The target is a transcriptional regulator, possibly a single domain of it: MNNIDDRTAIELTADIVSAYVGNNPLPAAGLPDLIASVSASVRKLAGASAVKESVAQTPAVNPKRSVFPDYIVCLEDGKKFKSLKRHLSTDHGLTPDEYRAKWGLAPDYPMVAPSYSATRSALAKSSGLGRKPAVAAPAKAAKRKAKS

The starting minibinder was: SYFMRVVERQARELARGSRRVARLFVEGSRRILRVVRERAGPHPSEDTQRVLFFLNHLLFKIMMIQGLEMTEETFRRIVRALEDILEDYIARNN

Co-folded model of the target and the binder:
Amino acid sequence: MNNIDDRTAIELTADIVSAYVGNNPLPAAGLPDLIASVSASVRKLAGASAVKESVAQTPAVNPKRSVFPDYIVCLEDGKKFKSLKRHLSTDHGLTPDEYRAKWGLAPDYPMVAPSYSATRSALAKSSGLGRKPAVAAPAKAAKRKAKS
Amino acid sequence: SYFMRVVERQARELARGSRRVARLFVEGSRRILRVVRERAGPHPSEDTQRVLFFLNHLLFKIMMIQGLEMTEETFRRIVRALEDILEDYIARNN
């Protein structure tokens, strides 16, 4: 079980080449050889059983920690957006439904950060209606301790 | 057909920059799909389908970044490299 299977090796190859092309100006004429070379190198590493950790999850961040009050972190590239829909279409060629399916996200996973609708933020807070931790009690009133 | 719906959406995005780039992309996507249909048949395994999507996504990124300057010769060689990877995968896993 320590060997990387062939599907995972190809996934790594695609990810490595995609990242390299996105970050380095390589003449297009060099891409066929780069693709072949990375594929061969990953296959060698798979046979050596050394490369275990970095292969499984290709999301830029943990999906469970990708939604924040003011922004959502795109799992494709780790960038922060108030709204994902246009970014996914423009930069990744994905609809919201495809993005959710790709990453195993719930059908109701947001495409817009909760506080993007700031005029309704008191209502839009997902945890605000449920259990608030006692900490949410704003009357902690730092002054309260002074009385005795 | 789900694969081709994704390809068509990606092609529309590429066409905003160049219709030629979009046409080349669709041609390449169809060529790698043809490898799957010919070598794995009409009902490829889930793993084979995922490999097809990984390679198509790679092609899409390449065309987004370098498609405008790409010659048809270089495009053909890139697609050939992807076809070779896919053919080898199917042969080793069948």
């Amino acid at each position: 079980m320590n060997n990387i299977d062939d599907r995972t090796a190809i996934e790594l190859t695609a990810d490595i080449v995609s990242a390299y092309v996105g970050n380095n100006p390589l003449p297009a004429a060099g891409l066929p050889d780069l693709i072949a070379s990375v594929s061969a190198s990953v296959r060698k590493l798979a046979g050596a059983s050394a490369v275990k950790e970095s292969v499984a999850q290709t999301p830029a961040v943990n999906p469970k920690r990708s939604v924040f009050p003011d922004y959502i972190v795109c799992l494709e590239d780790g960038k922060k957006f108030k709204s994902l829909k246009r970014h996914l279409s423009t930069d990744h060629g994905l609809t919201p439904d495809e993005y959710r399916a790709k990453w195993g996200l719930a059908p109701d996973y947001p495409m817009v950060a909760p506080s993007y609708s700031a005029t309704r933020s008191a209502l839009a807070k997902s945890s605000g209606l449920g259990r608030k931790p006692a900490v949410a009690a704003p009357a902690k009133a730092a002054k309260r301790k002074a009385k005795s | 057909s789900y694969f081709m719906r994704v390809v068509e959406r990606q092609a529309r995005e590429l066409a905003r920059g160049s219709r030629r780039v979009a046409r080349l992309f669709v041609e390449g996507s169809r060529r790698i799909l043809r490898v799957v249909r010919e070598r794995a048949g009409p009902h490829p395994s889930e793993d084979t389908q995922r490999v097809l999507f990984f390679l198509n996504h790679l092609l899409f990124k390449i065309m987004m970044i370098q498609g405008l300057e790409m010659t048809e010769e270089t495009f053909r060689r890139i697609v050939r490299a992807l076809e070779d990877i896919l053919e080898d995968y199917i042969a080793r896993n069948n």

All structures and binding outcomes here are computer predictions, not measurements.

The first variant changed binder Lys61 to Phe in helix 3 and Asp88 to Thr in helix 4. Lys61 had grazed target Ser18, and Asp88 had formed a salt bridge with target Arg43. The predicted effect on binding, judged against the start, was a reduction. No reliable pose emerged, so neither mutation could be singled out.

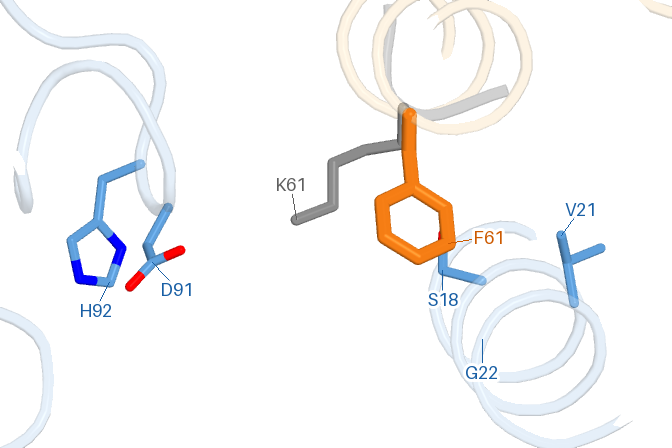
Lys61 to Phe near target Ser18, Val21 and Gly22, with the old side chain gray, the new one orange and target residues blue. The close-ups each come from a single predicted structure, whose polar contacts are dashed; the text counts only contacts that most of the models share.

Next, again from the start, came Arg77 to Glu and Asp88 to Ile in helix 4, where the old residues had met target Pro32 and Arg43, respectively. With these introduced, predicted affinity fell. The binder could not be placed with confidence, leaving the cause open.

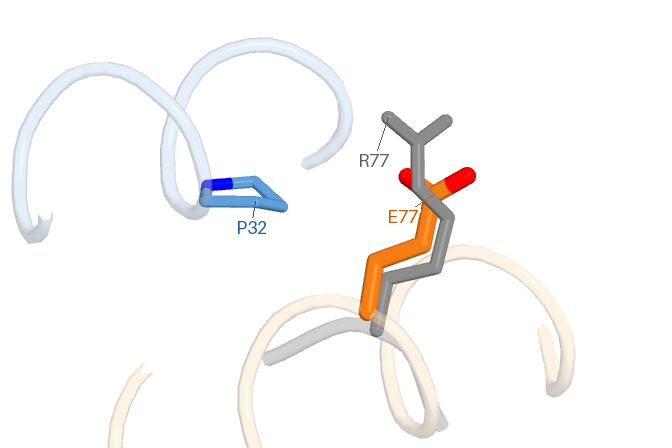
Arg77 to Glu beside target Pro32.

Phe54 to Thr in helix 3 was paired with Ile78 to Val in helix 4. Phe54 had rested on target Glu11, and Ile78 on target Leu31 and Pro32. When these went in, modelled binding improved greatly, making this the running best. Both smaller residues kept those partners, while binder Ile62 eased away from target Leu31. Less bulk may have let the helices settle better, though the contacts alone did not explain so large a gain.

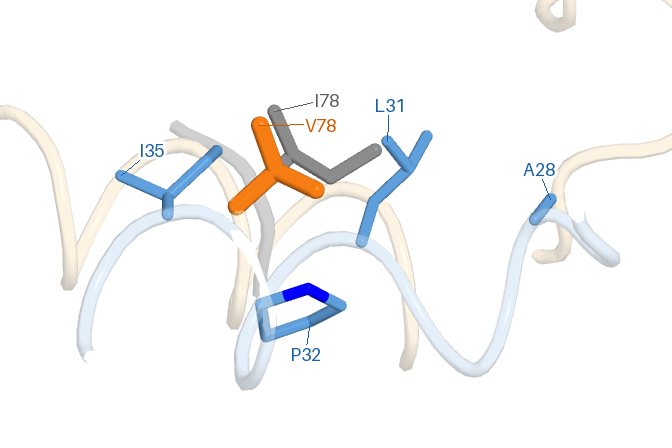
Ile78 to Val among target Ala28, Leu31, Pro32 and Ile35.

Met70 to Ala, in a loop, and Thr74 to Trp, in helix 4, replaced two residues touching target Ala28, with Thr74 also reaching Pro32. The pair was predicted to make a looser binder than the running best. Trp74 spread over target Pro27, Ala29, Leu31 and Pro32 and hydrogen-bonded to the Ala28 backbone, but Ala70 made little contact and binder Gln66 changed partners. The big indole may have disturbed its neighbours' packing.

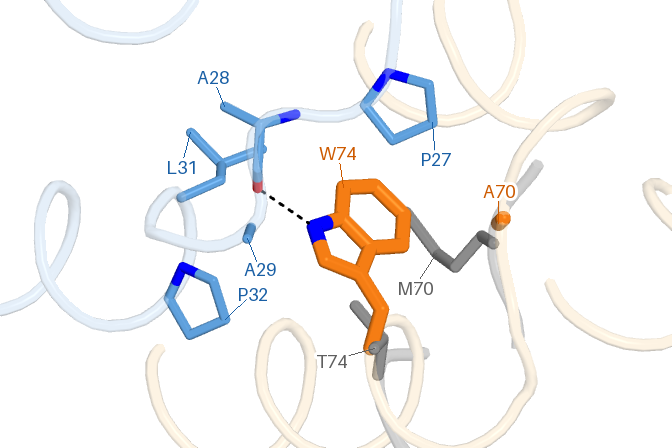
Thr74 to Trp and Met70 to Ala around target Pro27, Ala28 and Pro32.

Val78 to Asn and Leu82 to Phe altered the helix 4 face covering target Leu31, Pro32 and Ile35. Computed binding went down sharply, and no dependable pose remained. A polar amide on this greasy patch, crowding by the ring, or both could have been responsible.

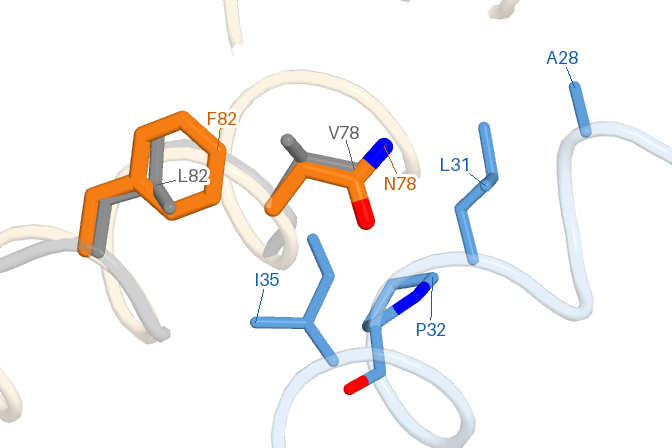
Val78 to Asn and Leu82 to Phe, laid onto the earlier pose, near target Leu31, Pro32 and Ile35.

Also in helix 4, Ala81 to Thr came with Asp88 to Phe. Ala81 had touched target Ile35, and Asp88 had paired with target Arg43. The predicted effect was neutral, so the running best stood. Thr81 additionally reached target Ala36, and Phe88 lay against Arg43. Either the salt bridge was dispensable or the new packing offset its loss.

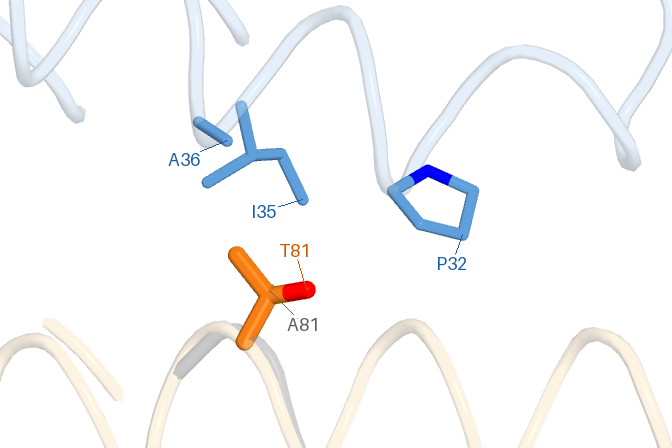
Ala81 to Thr by target Pro32, Ile35 and Ala36, with the old binder laid onto the new pose.

Arg50 to Asp in helix 3 was combined with Asn93 to Arg in helix 4. Arg50 had leaned on the like-charged target Arg7, and Asn93 had hydrogen-bonded to target Asp6. With both introduced, computed affinity fell. Asp50 formed a salt bridge with Arg7, but Arg93 found no stable partner and the pose shifted, which apparently outweighed the new charge pair.

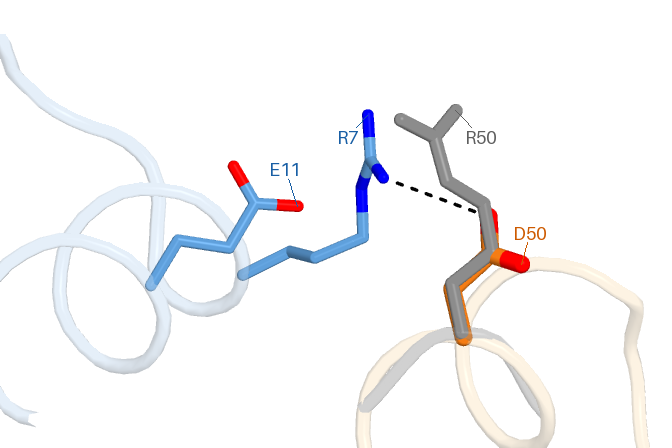
Arg50 to Asp near target Arg7 and Glu11.

Leu58 to Glu and Gln66 to Asp both lay in helix 3. Leu58 had covered target Ala14, Val17 and Ser18, while Gln66 had hydrogen-bonded to the target's Leu26 backbone and touched Ala28 and Leu31. When these entered the running best, predicted binding declined steeply. There was no trustworthy pose, but burying carboxylates against a largely nonpolar surface was probably costly.

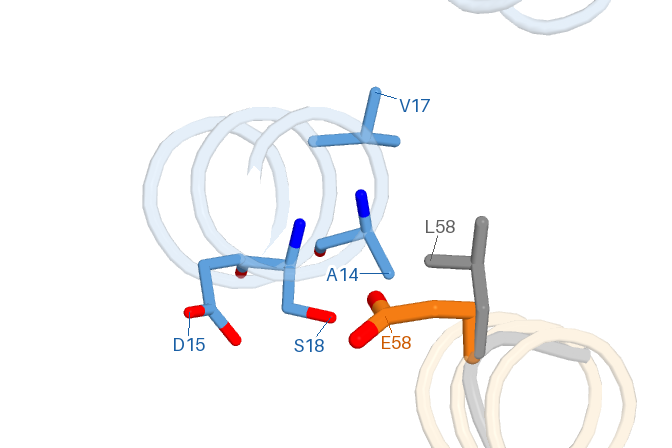
Leu58 to Glu, laid onto the earlier pose, by target Ala14, Asp15, Val17 and Ser18.

Val51 to Tyr in helix 3 came with Asn93 to Asp. Val51 had contacted target Arg7 and Ile10, and Asn93 target Asp6. The binder was predicted to be neither tighter nor looser, and neither mutation was kept. Tyr51 met target Asp6 and Ile10, whereas Asp93 had no lasting contact. This edge may have been tolerant, or the effects cancelled.

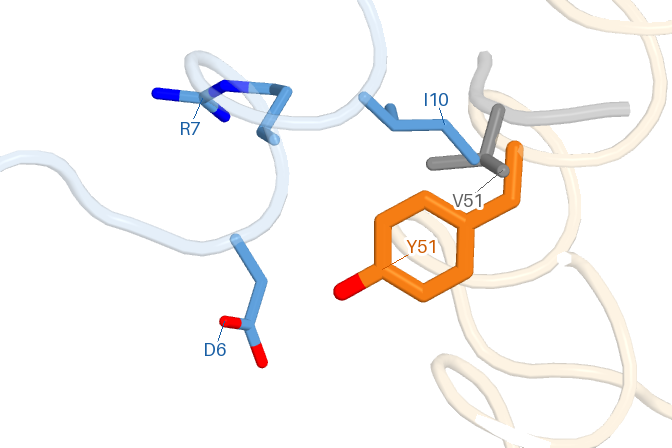
Val51 to Tyr beside target Asp6, Arg7 and Ile10.

Ile65 to Val in helix 3 and Asp88 to His changed residues facing target Val21 and Arg43, respectively. Modelled binding went down. Both kept their partners, though His88 made no salt bridge. Losing that charge pair with no extra packing to compensate could have hurt, as could the shorter side chain at 65.

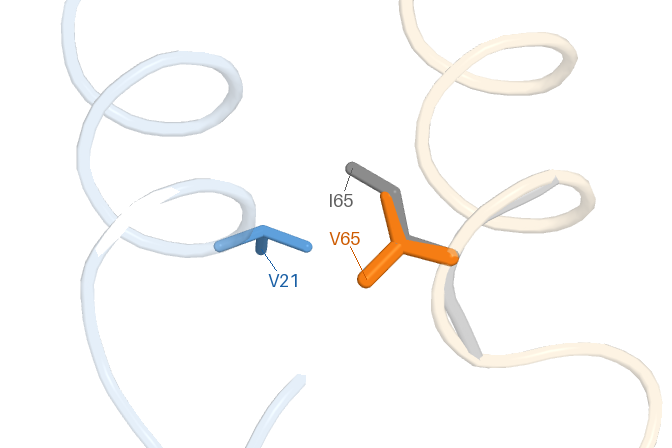
Ile65 to Val at target Val21, with the old binder laid onto the new pose.

Arg77 to Lys and Ala81 to Val followed. In the running best, Arg77 had touched target Pro32 and formed a salt bridge with Asp33, while Ala81 had met target Ile35. The predicted effect was an improvement, and both were carried forward. Lys77 kept only the Pro32 contact, but Val81 spanned target Pro32, Ile35 and Ala36. Fuller hydrophobic coverage was a plausible reason, although neither mutation was tested alone.

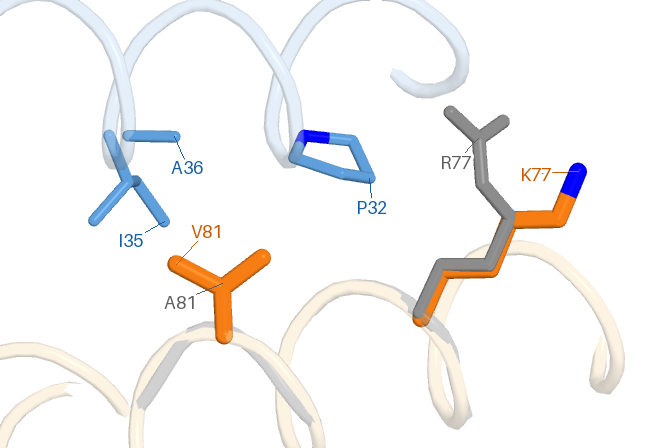
Ala81 to Val and Arg77 to Lys by target Pro32, Ile35 and Ala36, with the old binder laid onto the new pose.

In helix 3, Ile62 to Leu was paired with Gln66 to Lys. Ile62 had only brushed target Leu31 and Ile35, and Gln66 had engaged target Ala28, Leu31 and the Leu26 backbone. With these introduced, predicted affinity rose, giving a new running best. Both new residues reached target Val21, Lys66 retained Leu31 and the backbone hydrogen bond, and binder Glu69 gained a hydrogen bond to the target's Ala28 backbone. Together they seemed to enclose Val21 and the following loop more snugly.

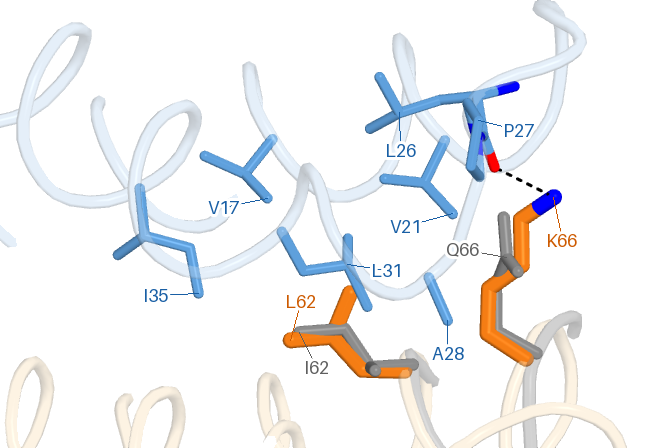
Gln66 to Lys and Ile62 to Leu around target Val21, Leu26, Ala28 and Leu31.

Ile85 to His and Tyr89 to Arg replaced helix 4 residues sharing target Ile10. Ile85 had also touched target Ser39, and Tyr89 target Asp6 and Arg7. When these went in, computed binding declined heavily. His85 hydrogen-bonded to Ser39 but left Ile10, and Arg89 brought positive charge close to Arg7. Lost hydrophobic contact and repulsion may both have contributed.

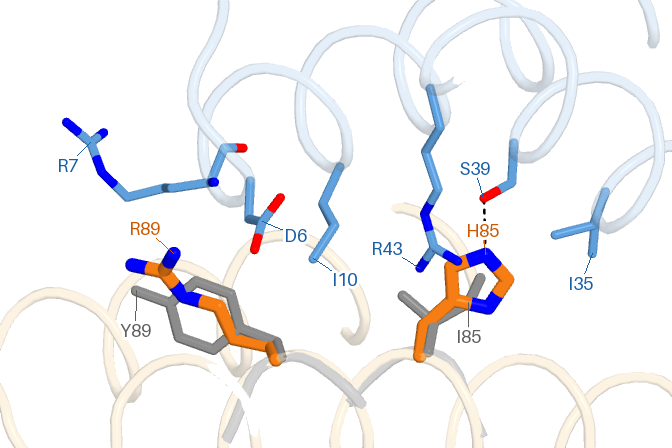
Tyr89 to Arg and Ile85 to His near target Arg7, Ile10 and Ser39, with the old binder laid onto the new pose.

Arg50 to Lys and Thr74 to Asn altered, respectively, a contact with target Arg7 and one with target Ala28 and Pro32. The prediction was a much looser binder. Lys50 behaved like the arginine, but Asn74 traded Pro32 for target Ala29, and binder Lys66 lost its hold on target Val21, Leu26 and Leu31. That suggested disruption around the target's loop.

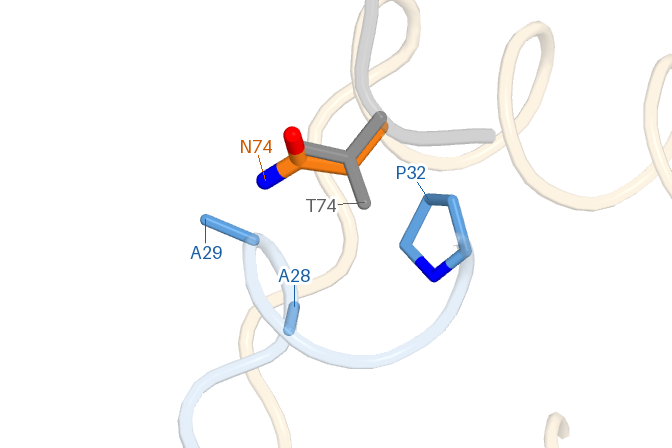
Thr74 to Asn beside target Ala28, Ala29 and Pro32.

Arg50 to Ala and Lys61 to Asn shortened helix 3 residues lying against target Arg7 and Ser18. Predicted binding stayed put, as did the running best. Ala50 still touched Arg7, without the repulsion, and Asn61 hydrogen-bonded to Ser18. Such polar adjustments may have counted for little where water could compete.

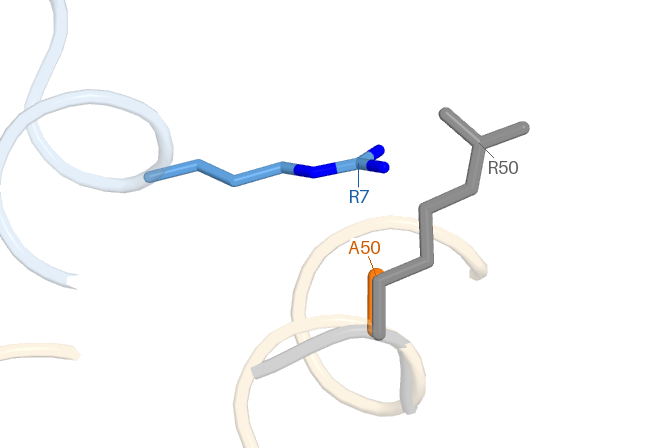
Arg50 to Ala next to target Arg7.

Leu62 to Tyr came with Ile85 to Lys. Leu62 had sat on target Val21, and Ile85 on target Ile10 and Ser39. The modelled effect was a large reduction in binding. With no credible pose, an oversized ring at 62 and a charge beside Ile10 remained only suspects.

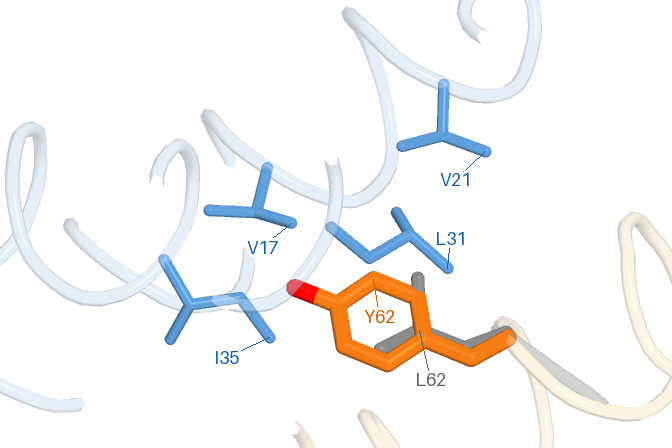
Leu62 to Tyr, laid onto the earlier pose, among target Val17, Val21, Leu31 and Ile35.

Lys66 to Asp and Glu69 to Trp changed the end of helix 3. Lys66 had held target Val21, Leu31 and the Leu26 backbone, and Glu69 the target's Ala28 backbone. With both introduced, expected affinity fell. Asp66 kept only Leu31 and Trp69 scarcely reached Ala28, so the missing backbone hydrogen bonds were a likely cause.

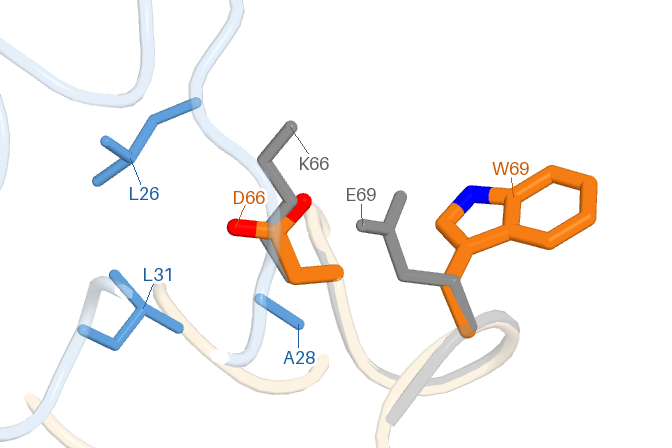
Lys66 to Asp and Glu69 to Trp by target Leu26, Ala28 and Leu31, with the old binder laid onto the new pose.

The best design overall carried Phe54 to Thr, Ile62 to Leu, Gln66 to Lys, Arg77 to Lys, Ile78 to Val and Ala81 to Val. It had a confidently modelled interface and was predicted to bind far better than the start.

Its sequence was: SYFMRVVERQARELARGSRRVARLFVEGSRRILRVVRERAGPHPSEDTQRVLFTLNHLLFKLMMIKGLEMTEETFRKVVRVLEDILEDYIARNN

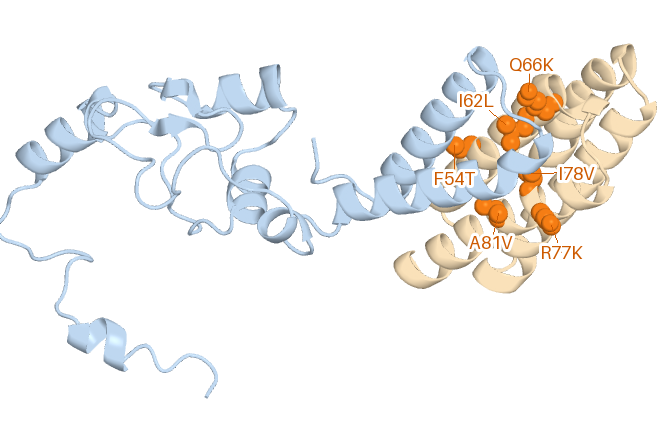
The final complex, with the target pale blue, the binder pale orange and side chains differing from the start as orange spheres.

The predictions favored modestly sized, mostly aliphatic side chains along binder helices 3 and 4. These were Leu58, Leu62 and Ile65 over target Ala14, Val17 and Val21, Val78 and Val81 over target Leu31, Pro32 and Ile35, and Thr54 and Ile85 at target Ile10. Around the target's loop, they favored long side chains able to hydrogen-bond to the backbone, as binder Lys66 and Glu69 did, with a compact Thr74 nearby. At the rim, binder Asp47, Asp88 and Arg92 supplied opposite charges to target Arg7, Arg43 and Asp6, though Asp88 was replaceable in one pairing.

The predictions disfavored variants with charged or strongly polar residues at binder positions 58, 78 or 85, Asp at 66, or Trp or Asn at 74. Since all mutations came in pairs, these single-position preferences remained inferences.